# Fitting an antibody to a DUF2249 protein

An arginine sits on a helix of our target, a DUF2249 domain-containing protein from Rhodanobacteraceae. Its long, positively charged side chain can donate hydrogen bonds in several directions, and both chains of our starting antibody Fv reach toward it.

The target sequence: MQAKPFPPRRADDAVLPELDLRWLPSPEPMLRALAAADALLPGQAVQVLTPLMPAPLLDALESRGLRATAFALPTGGARVLIRCPDGDDAASA

The starting binder: VH: QVQLVQSGAEVKKPGSSVKVSCKASGYTFNNYGISWVRQAPGQGLEWIGGIIPIFGKTNYNAKFQGRVTITVDKSTTTAYMELSSLRSEDTAVYFCARGRGRLLPSGMDVWGQGTTVTVSS VL: DIQMTQSPSSLSASVGDRVTITCKASQSISGLLAWYQQKPGKAPKFLIYAASNLHSGVPDRFSGSGSGTDFTLTISSLQPEDFATYFCQQTLKKPITFGQGTKLEIK

Structure prediction before any mutation:
């Protein structure tokens, strides 16, 4: 395993935290994905694995000011990369 | 400890504007979203919009789009809501509230005391 | 927009009664529902998040249940301080919407 660059960076490289939610009954995947998203600091990211393609989750994340990208999994469901943007005072009023 | 303190009651004429302040204390201001909610006399609660201070990003209920501006001053840990082109239907108590969690997640856990805005001709 | 409909609009009950208030969403909100208590002239007080989790300091006579579109708030043994108006709120997406309220009065 290669040593991490020094100093450590926010999840900008090879390994992001991953939360596998595929085996949970509704509504647990949604609730746990949003709890993980709520814990993100600016510039951090988390991946979640969901049992279904997650249009409602993506809507909820957008409503919270987060950025999310979903990738379909070959076995069904999705990998969702959830990113908390950097704080940027110049981006808004 | 955690507290939101709002500015005092306002009496306004139709067509004018009102700006309500919401001073936050007892927590890290940037880490929590602030929402504005109003309640007309004898009526329910209506979300006006909110701001995520760490991003400066605003979200408005489309009903108020074009008439409302929500801002923050991070140095004074104060949020503001300005509503323009006032009408009698805007008579209400206006609340600020902090979102539970860092961003606007699962509910509003701390509320200001409310600011009564009366619009009369 | 997600419409939240509470029932009943009002009810009368006595101290010690078990009370159930319902809230229905116009589309699935996946259990993303909050409950609030409001007394006249006061701001709402946060009771329950994510349908069933009690906020810190809320007495355990309050409980919430439901998922999808149908939710309930239950007070197992009504106390004098529980006479108030109760609101539900969906927290799935903007615009954030509230139920119209349920007024709980002393019989």
């Amino acid at each position: 395993m290669q040593a991490k660059p020094f100093p450590p960076r926010r999840a900008d490289d090879a390994v992001l935290p991953e939360l596998d939610l595929r085996w949970l009954p509704s509504p647990e995947p949604m609730l746990r994905a949003l709890a993980a998203a709520d814990a993100l600091l600016p510039g951090q990211a988390v991946q979640v694995l969901t049992p279904l393609m997650p249009a409602p989750l993506l809507d909820a994340l957008e409503s919270r000011g987060l950025r999310a990208t979903a990738f379909a999994l070959p076995t069904g469901g999705a990998r969702v990369l959830i990113r908390c943007p950097d704080g940027d005072d110049a981006a808004s009023a | 400890q955690v507290q939101l303190v709002q500015s005092g009651a306002e009496v306004k004429k139709p067509g004018s504007s009102v700006k309500v302040s919401c001073k936050a204390s007892g927590y890290t201001f940037n880490n929590y979203g602030i929402s504005w909610v109003r309640q007309a006399p004898g009526q329910g609660l209506e979300w006006i919009g909110g701001i995520i201070p760490i991003f400066g990003k605003t979200n408005y209920n489309a009903k108020f789009q074009g008439r409302v501006t929500i801002t923050v001053d991070k140095s004074t840990t104060t949020a503001y809501m300005e509503l323009s082109s006032l009408r009698s239907e805007d008579t209400a108590v206006y609340f600020c509230a902090r979102g539970r969690g860092r961003l606007l997640p699962s509910g509003m856990d701390v509320w200001g005391q409310g600011t009564t805005v009366t619009v009369s001709s | 927009d997600i419409q939240m409909t509470q029932s009943p609009s009002s009810l009368s009950a006595s101290v010690g009664d078990r009370v159930t208030i319902t809230c229905k969403a116009s589309q699935s909100i996946s259990g993303l529902l909050a409950w609030y208590q409001q007394k006249p002239g006061k701001a709402p007080k946060f009771l329950i998040y994510a349908a069933s989790n009690l906020h810190s300091g809320v007495p355990d006579r309050f409980s919430g249940s439901g998922s999808g579109t149908d939710f309930t708030l239950t007070i197992s043994s009504l106390q004098p301080e529980d006479f108030a108006t109760y609101f539900c709120q969906q927290t799935l997406k903007k615009p954030i919407t509230f139920g119209q309220g349920t007024k709980l009065e002393i019989k």

Every structure and binding outcome here comes from a model's predictions rather than from measurement. Numbering runs sequentially along each chain instead of following an antibody scheme. Binder residues are labelled heavy or light, and unlabelled residues are the target's.

That arginine is R64, and it hydrogen-bonds to the backbones of heavy P105, light T91 and light L92. Nearby, D38 bonds to the backbones of heavy R102 and heavy L103 in CDR-H3, while light L32 rests on a hydrophobic patch of M30, L31 and L34. Each variant is built from the best design so far, called the parent, and compared with it.

## 1. Heavy F55R

In CDR-H2, heavy F55 rests against C84. Heavy F55R is expected to raise affinity for the target, and it carries forward.

The arginine keeps the C84 contact, while heavy R102 gains a bond to the A39 backbone and heavy P105 meets S63. A flexible side chain with a polar tip may suit this edge of the site better than a ring.

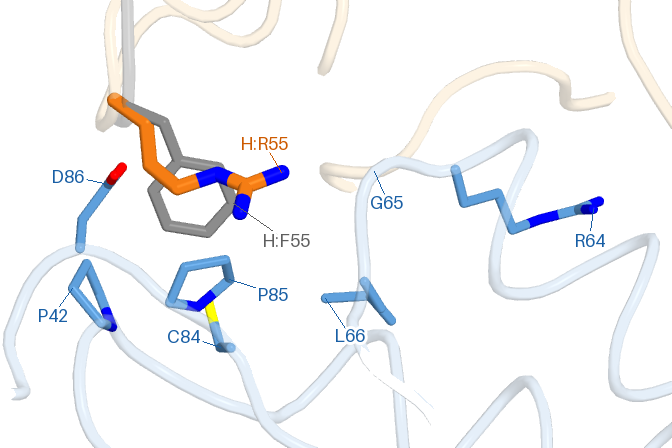
Heavy F55R near target P42, C84 and P85, with the old side chain gray, the new one orange and target residues blue. In every panel, a dashed line is a polar contact in that particular model; some don't hold up in repeat predictions, and the text doesn't count them.

## 2. Heavy R102W and light S30Y

Heavy R102 bonds to the backbones of D38 and A39, while light S30 only grazes P27, M30 and P56. For this binder, switching them to tryptophan and tyrosine is predicted to hinder binding, so the parent stays.

The tyrosine settles on M30 and P56. The pose shifts, however, with the tryptophan against P42, L66 and C84 and heavy L103 parted from D38. The new packing probably fails to repay the lost hydrogen bonds.

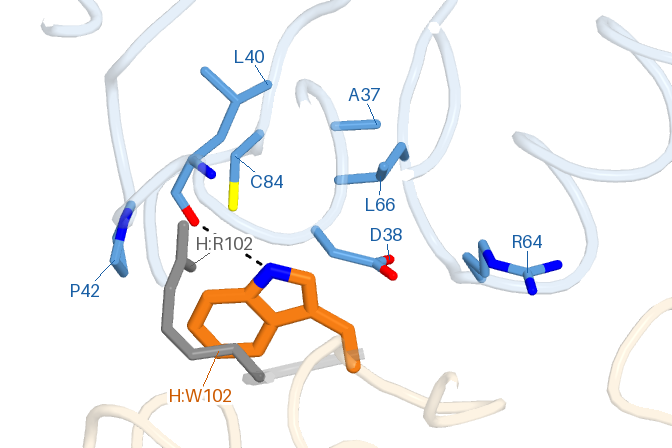
Heavy R102W among target D38, P42, L66 and C84.

## 3. Heavy R102I and heavy P105T

Heavy R102 holds D38 and A39, and heavy P105 lies against S63 and R64. Substituting isoleucine and threonine yields a binder modelled to grip the target far less firmly, and it is dropped.

No reliable pose emerges. Isoleucine cannot make arginine's side-chain hydrogen bonds, and losing proline may loosen the loop, so either could be responsible.

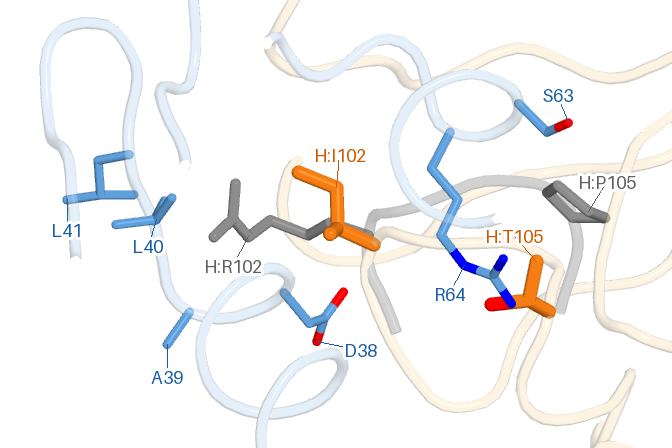
Heavy R102I and heavy P105T overlaid on the parent's pose, near target D38, A39, S63 and R64.

## 4. Heavy R55F and heavy L103E

Heavy R55 touches C84, and heavy L103 nestles among D38, R64 and L66. Think of this pair of mutations as a large predicted downgrade to binding, which leaves the parent in place.

The binder cannot be placed with confidence. Restoring phenylalanine undoes the earlier gain, and glutamate probably adds a penalty by putting negative charge beside acidic D38 and nonpolar L66.

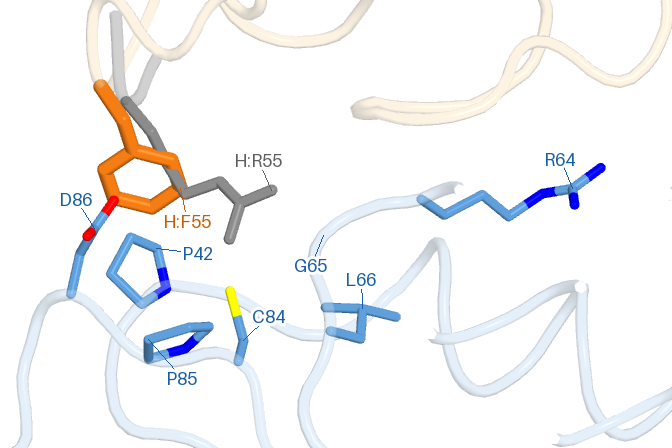
Heavy R55F overlaid on the parent's pose, near target P42, C84 and P85.

## 5. Heavy L104F and light L92I

Heavy L104 brushes S63 and R64, and the backbone of light L92 bonds to R64. Changing these leucines to phenylalanine and isoleucine is computed to be strongly unfavorable for binding. Neither mutation is kept.

There is no dependable pose to explain why. Extra bulk, or branching close to the backbone, might disturb the loops around R64.

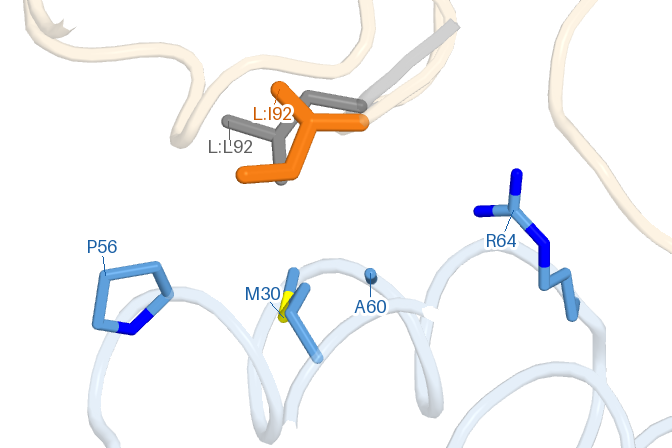
Light L92I with target M30, P56, A60 and R64.

## 6. Heavy R102G and light S30Q

Here glycine replaces heavy R102, the partner of D38 and A39, and glutamine replaces light S30 at the fringe of M30. The result is predicted to be a much looser binder than the parent and is set aside.

Its pose is uncertain. Glycine removes the arginine's side-chain bonds and may make CDR-H3 too flexible, though the glutamine could contribute.

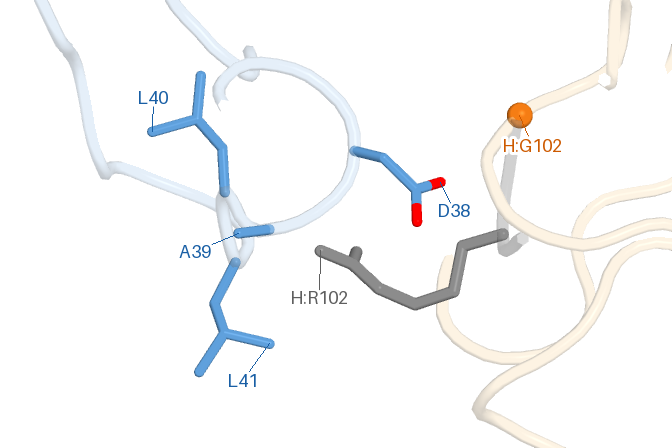
Heavy R102G overlaid on the parent's pose, beside target D38, A39 and L40.

## 7. Heavy P105G and light L32T

Heavy P105 contacts S63 and R64, and light L32 covers M30 and L34. Glycine and threonine in their places are expected to lower affinity sharply, so the parent stands.

The model finds no convincing arrangement. Both mutations remove nonpolar surface, and glycine also gives up proline's rigidity, plausibly weakening two parts of the interface at once.

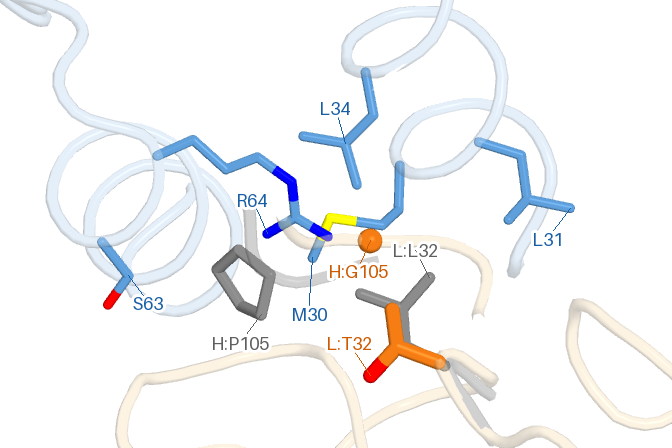
Light L32T and heavy P105G overlaid on the parent's pose, near target M30, L34, S63 and R64.

## 8. Light S30Y and light I96V

Light S30 scarcely reaches P27, M30 and P56, and light I96 has no lasting target contact. Together, tyrosine and valine are predicted to help binding, and this variant becomes the parent.

The tyrosine lies on M30 and P56, while the valine stays off the target. Light L92 replaces light L32 against M30, heavy R55 moves from C84 to P85, and heavy R102 meets L41. A ring covering nonpolar surface is the likeliest benefit, although the valine could act indirectly. This also points to the tryptophan as the trouble in variant 2.

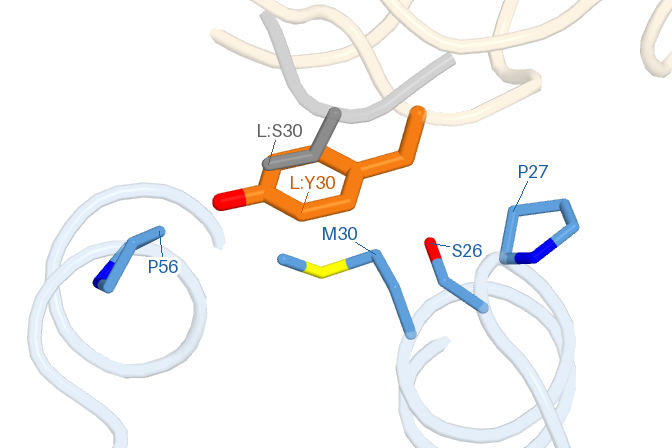
Light S30Y beside target P27, M30 and P56.

## 9. Heavy R55Y and heavy R102W

Heavy R55 now bonds to the backbones of G65 and D88 and touches P85 and G87. Heavy R102 bonds to the backbones of D38 and L40. Making both aromatic yields a binder expected to hold the target far less firmly, and it is discarded.

In a shifted pose, the tyrosine bonds to the P85 backbone. The tryptophan keeps a bond to L40 and touches C84, but it and heavy L103 lose their bonds to D38. As in variant 2, releasing D38 looks costly.

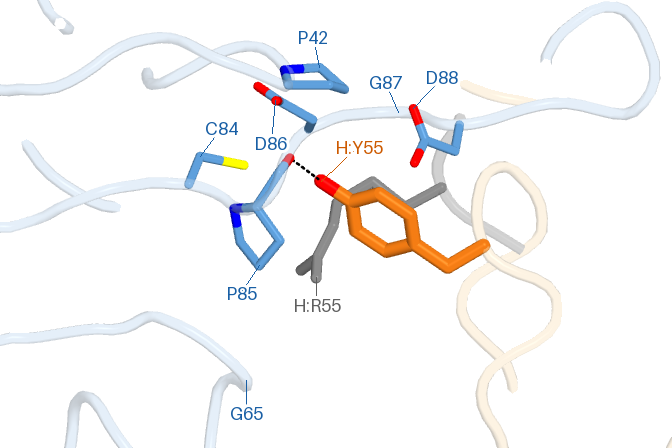
Heavy R55Y near target G65, P85, G87 and D88.

## 10. Heavy G101R and light K94L

Heavy G101 hardly meets D38, while light K94 touches S63 and bonds to it through its backbone. Think of the move to arginine and leucine as a predicted upgrade to binding. Both carry forward.

The arginine presses against D38 and the leucine preserves the S63 contacts. Heavy P105 loses its S63 contact and R64 bond, and light L32 leaves L34. Positive charge beside D38 may outweigh those losses, but the leucine's share is unknown.

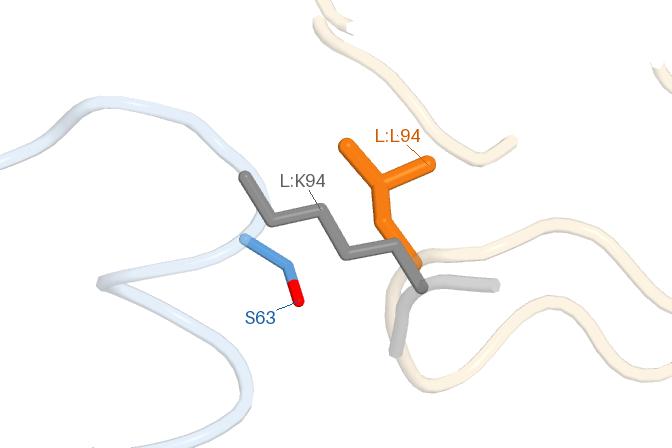
Light K94L next to target S63.

## 11. Heavy R102Y and light L32I

Heavy R102 bonds to D38 and L40 and leans on L41, while light L32 touches L31. Tyrosine and isoleucine here are modelled as highly unfavorable for binding, so the parent remains.

The isoleucine adds L34, but the pose changes. The tyrosine lands on R64, L66 and C84, while heavy L103 loses R64 and L66 and heavy P105 loses R64. The ring seems to displace its own loop neighbors.

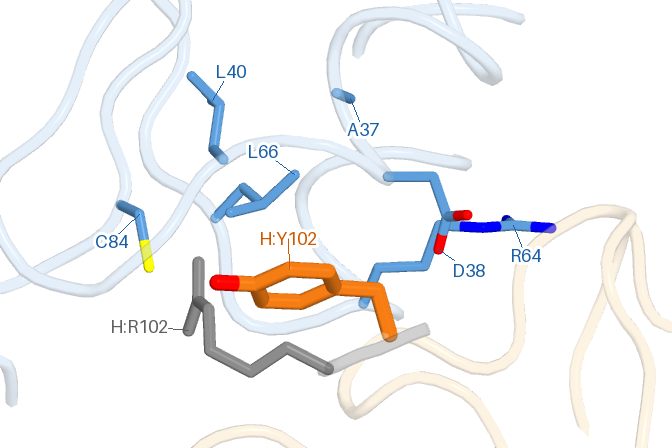
Heavy R102Y among target D38, R64, L66 and C84.

## 12. Heavy L103K and light T91Q

Next, lysine replaces heavy L103, which sits among D38, R64 and L66, and glutamine replaces light T91, whose backbone bonds to R64. The resulting binder is predicted to be looser than the parent and is not kept.

Both positions retain their contacts. The lysine adds bonds to the D38 and L40 backbones, while heavy R102 loses its bond to L40. The lysine may compete with that arginine and sit poorly near positive R64, though the glutamine could also be at fault.

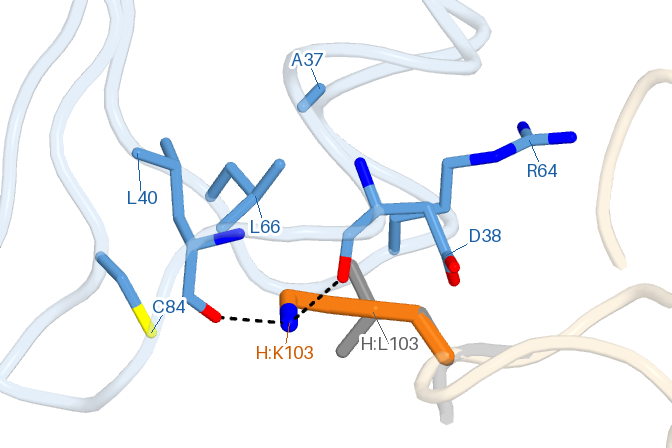
Heavy L103K among target D38, L40, R64 and L66.

## 13. Heavy L104R and light T91Q

Heavy L104 only skims S63 and R64, and light T91 offers its backbone to R64. Arginine and glutamine at these positions are expected to lower affinity greatly, and both are dropped.

The arginine lies against R64 and bonds to its backbone, and the glutamine keeps the existing bond. But the binder shifts, separating heavy R102 from L40 and heavy L103 from L66. Crowding near R64 would fit both this result and variant 5, although neither tests heavy position 104 alone.

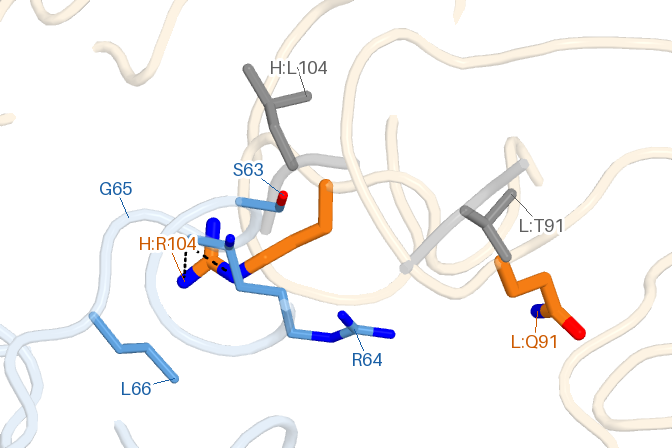
Heavy L104R and light T91Q around target S63, R64 and L66.

## 14. Light T91D and light K93L

Light T91 bonds to R64, and light K93 forms a salt bridge with D59. For this binder, aspartate and leucine are computed to be roughly binding-neutral, so the parent is retained.

The aspartate keeps the backbone bond without forming a salt bridge to R64. The leucine trades its predecessor's charge pairing for packing against D59 and A60. The effects may be small, or they may cancel.

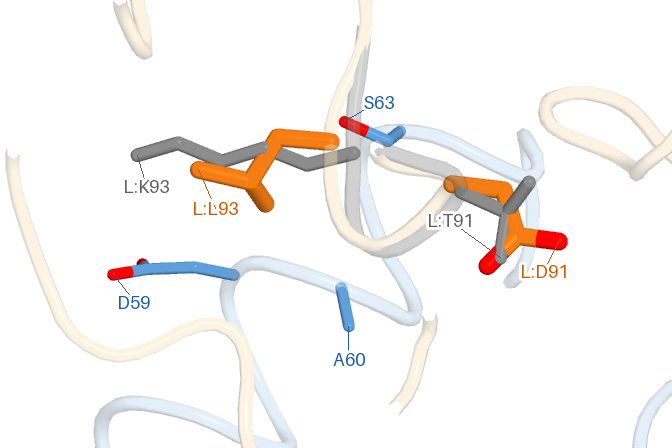
Light K93L and light T91D with target D59, A60 and S63.

## 15. Heavy R101K and light K93L

Heavy R101 rests on D38, and light K93 pairs with D59. Lysine and leucine in their places yield a binder predicted to grip the target more firmly, and it becomes the parent.

The lysine adds a salt bridge to D38, the leucine again covers D59 and A60, and light L92 leaves M30. The new bridge is an appealing explanation, but the leucine may bring a benefit that the aspartate masks in variant 14.

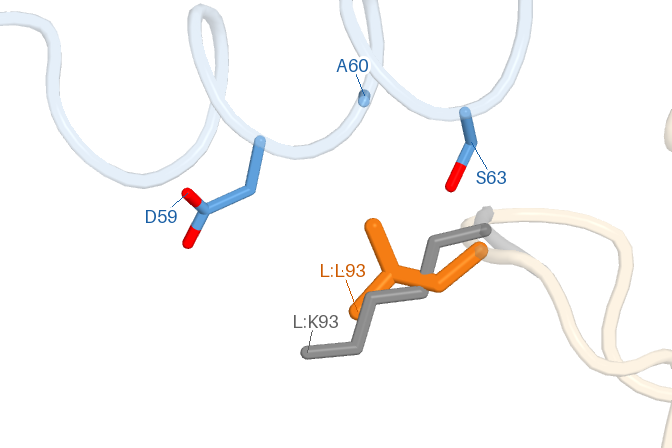
Light K93L beside target D59, A60 and S63.

## 16. Heavy I54F and heavy G56M

Heavy I54 touches P42, and heavy G56 is in faint contact with D89, A90 and S92. Think of enlarging both as about neutral for predicted binding. The parent is unchanged.

The phenylalanine adds C84 and the methionine reaches D88. Extra contact here seems to buy little, perhaps because the target's terminal loop is mobile.

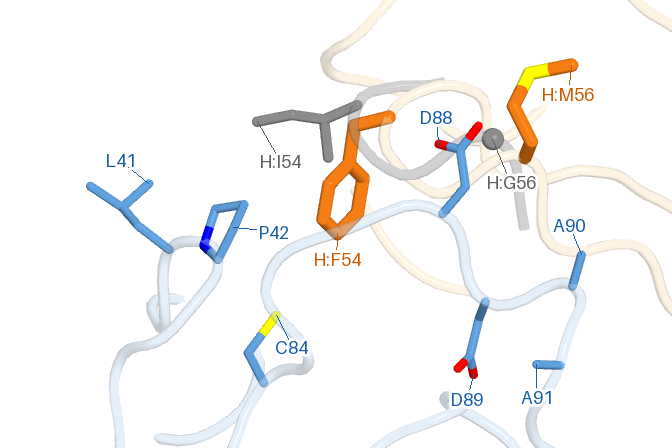
Heavy I54F and heavy G56M near target P42, C84 and D88.

## 17. Heavy K101N and heavy R102F

Heavy K101 forms a salt bridge with D38, and heavy R102 bonds to the D38 and L40 backbones. Replacing them with asparagine and phenylalanine is predicted to be very unfavorable for binding, so the parent stays.

The asparagine touches D38 without the bridge, the phenylalanine lies on L41 and P42 without the hydrogen bonds, and light Y30 loses P56. Packing again appears to be a poor substitute for polar bonds around D38.

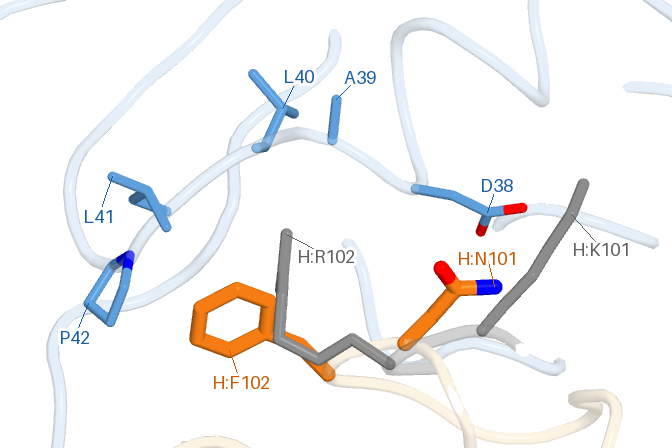
Heavy R102F and heavy K101N near target D38, L40, L41 and P42.

## What this target wants from a binder

The best design is variant 15, predicted to bind far better than the start. Its net mutations are heavy F55R and heavy G101K, plus S30Y, K93L, K94L and I96V in the light chain.

The final binder: VH: QVQLVQSGAEVKKPGSSVKVSCKASGYTFNNYGISWVRQAPGQGLEWIGGIIPIRGKTNYNAKFQGRVTITVDKSTTTAYMELSSLRSEDTAVYFCARGRKRLLPSGMDVWGQGTTVTVSS VL: DIQMTQSPSSLSASVGDRVTITCKASQSIYGLLAWYQQKPGKAPKFLIYAASNLHSGVPDRFSGSGSGTDFTLTISSLQPEDFATYFCQQTLLLPVTFGQGTKLEIK

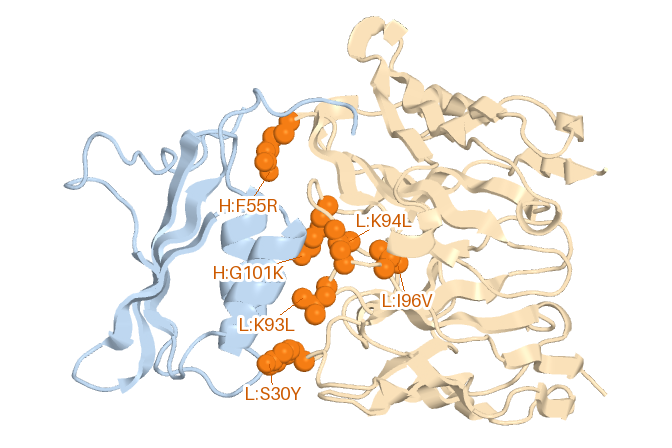
The final complex, with the target pale blue, the binder pale orange and side chains that differ from the start as orange spheres.

Around D38, the predictions favor positive side chains: lysine at heavy 101 for the salt bridge, and arginine at heavy 102 for the D38 and L40 backbones. Around R64, they favor nonpolar packing from heavy L103 and heavy P105, with backbone hydrogen bonds from light T91 and light L92.

Farther out, they favor arginine at heavy 55, which in the final model bonds to the G65 backbone and pairs with D89. The best design also places a tyrosine at light 30 over P27, M30 and P56, and leucines at light 32, 93 and 94 against L31, A60 and S63, although none of those light positions is tested alone.

The predictions argue most consistently against replacing heavy R102, since every variant with an aromatic residue, isoleucine or glycine there fares worse. More tentatively, they discourage charge at heavy 103, bulk at heavy 104 and loss of proline at heavy 105. These mutations all come paired with others, but the pattern suggests avoiding new contacts that cost the binder its hold on D38 and R64.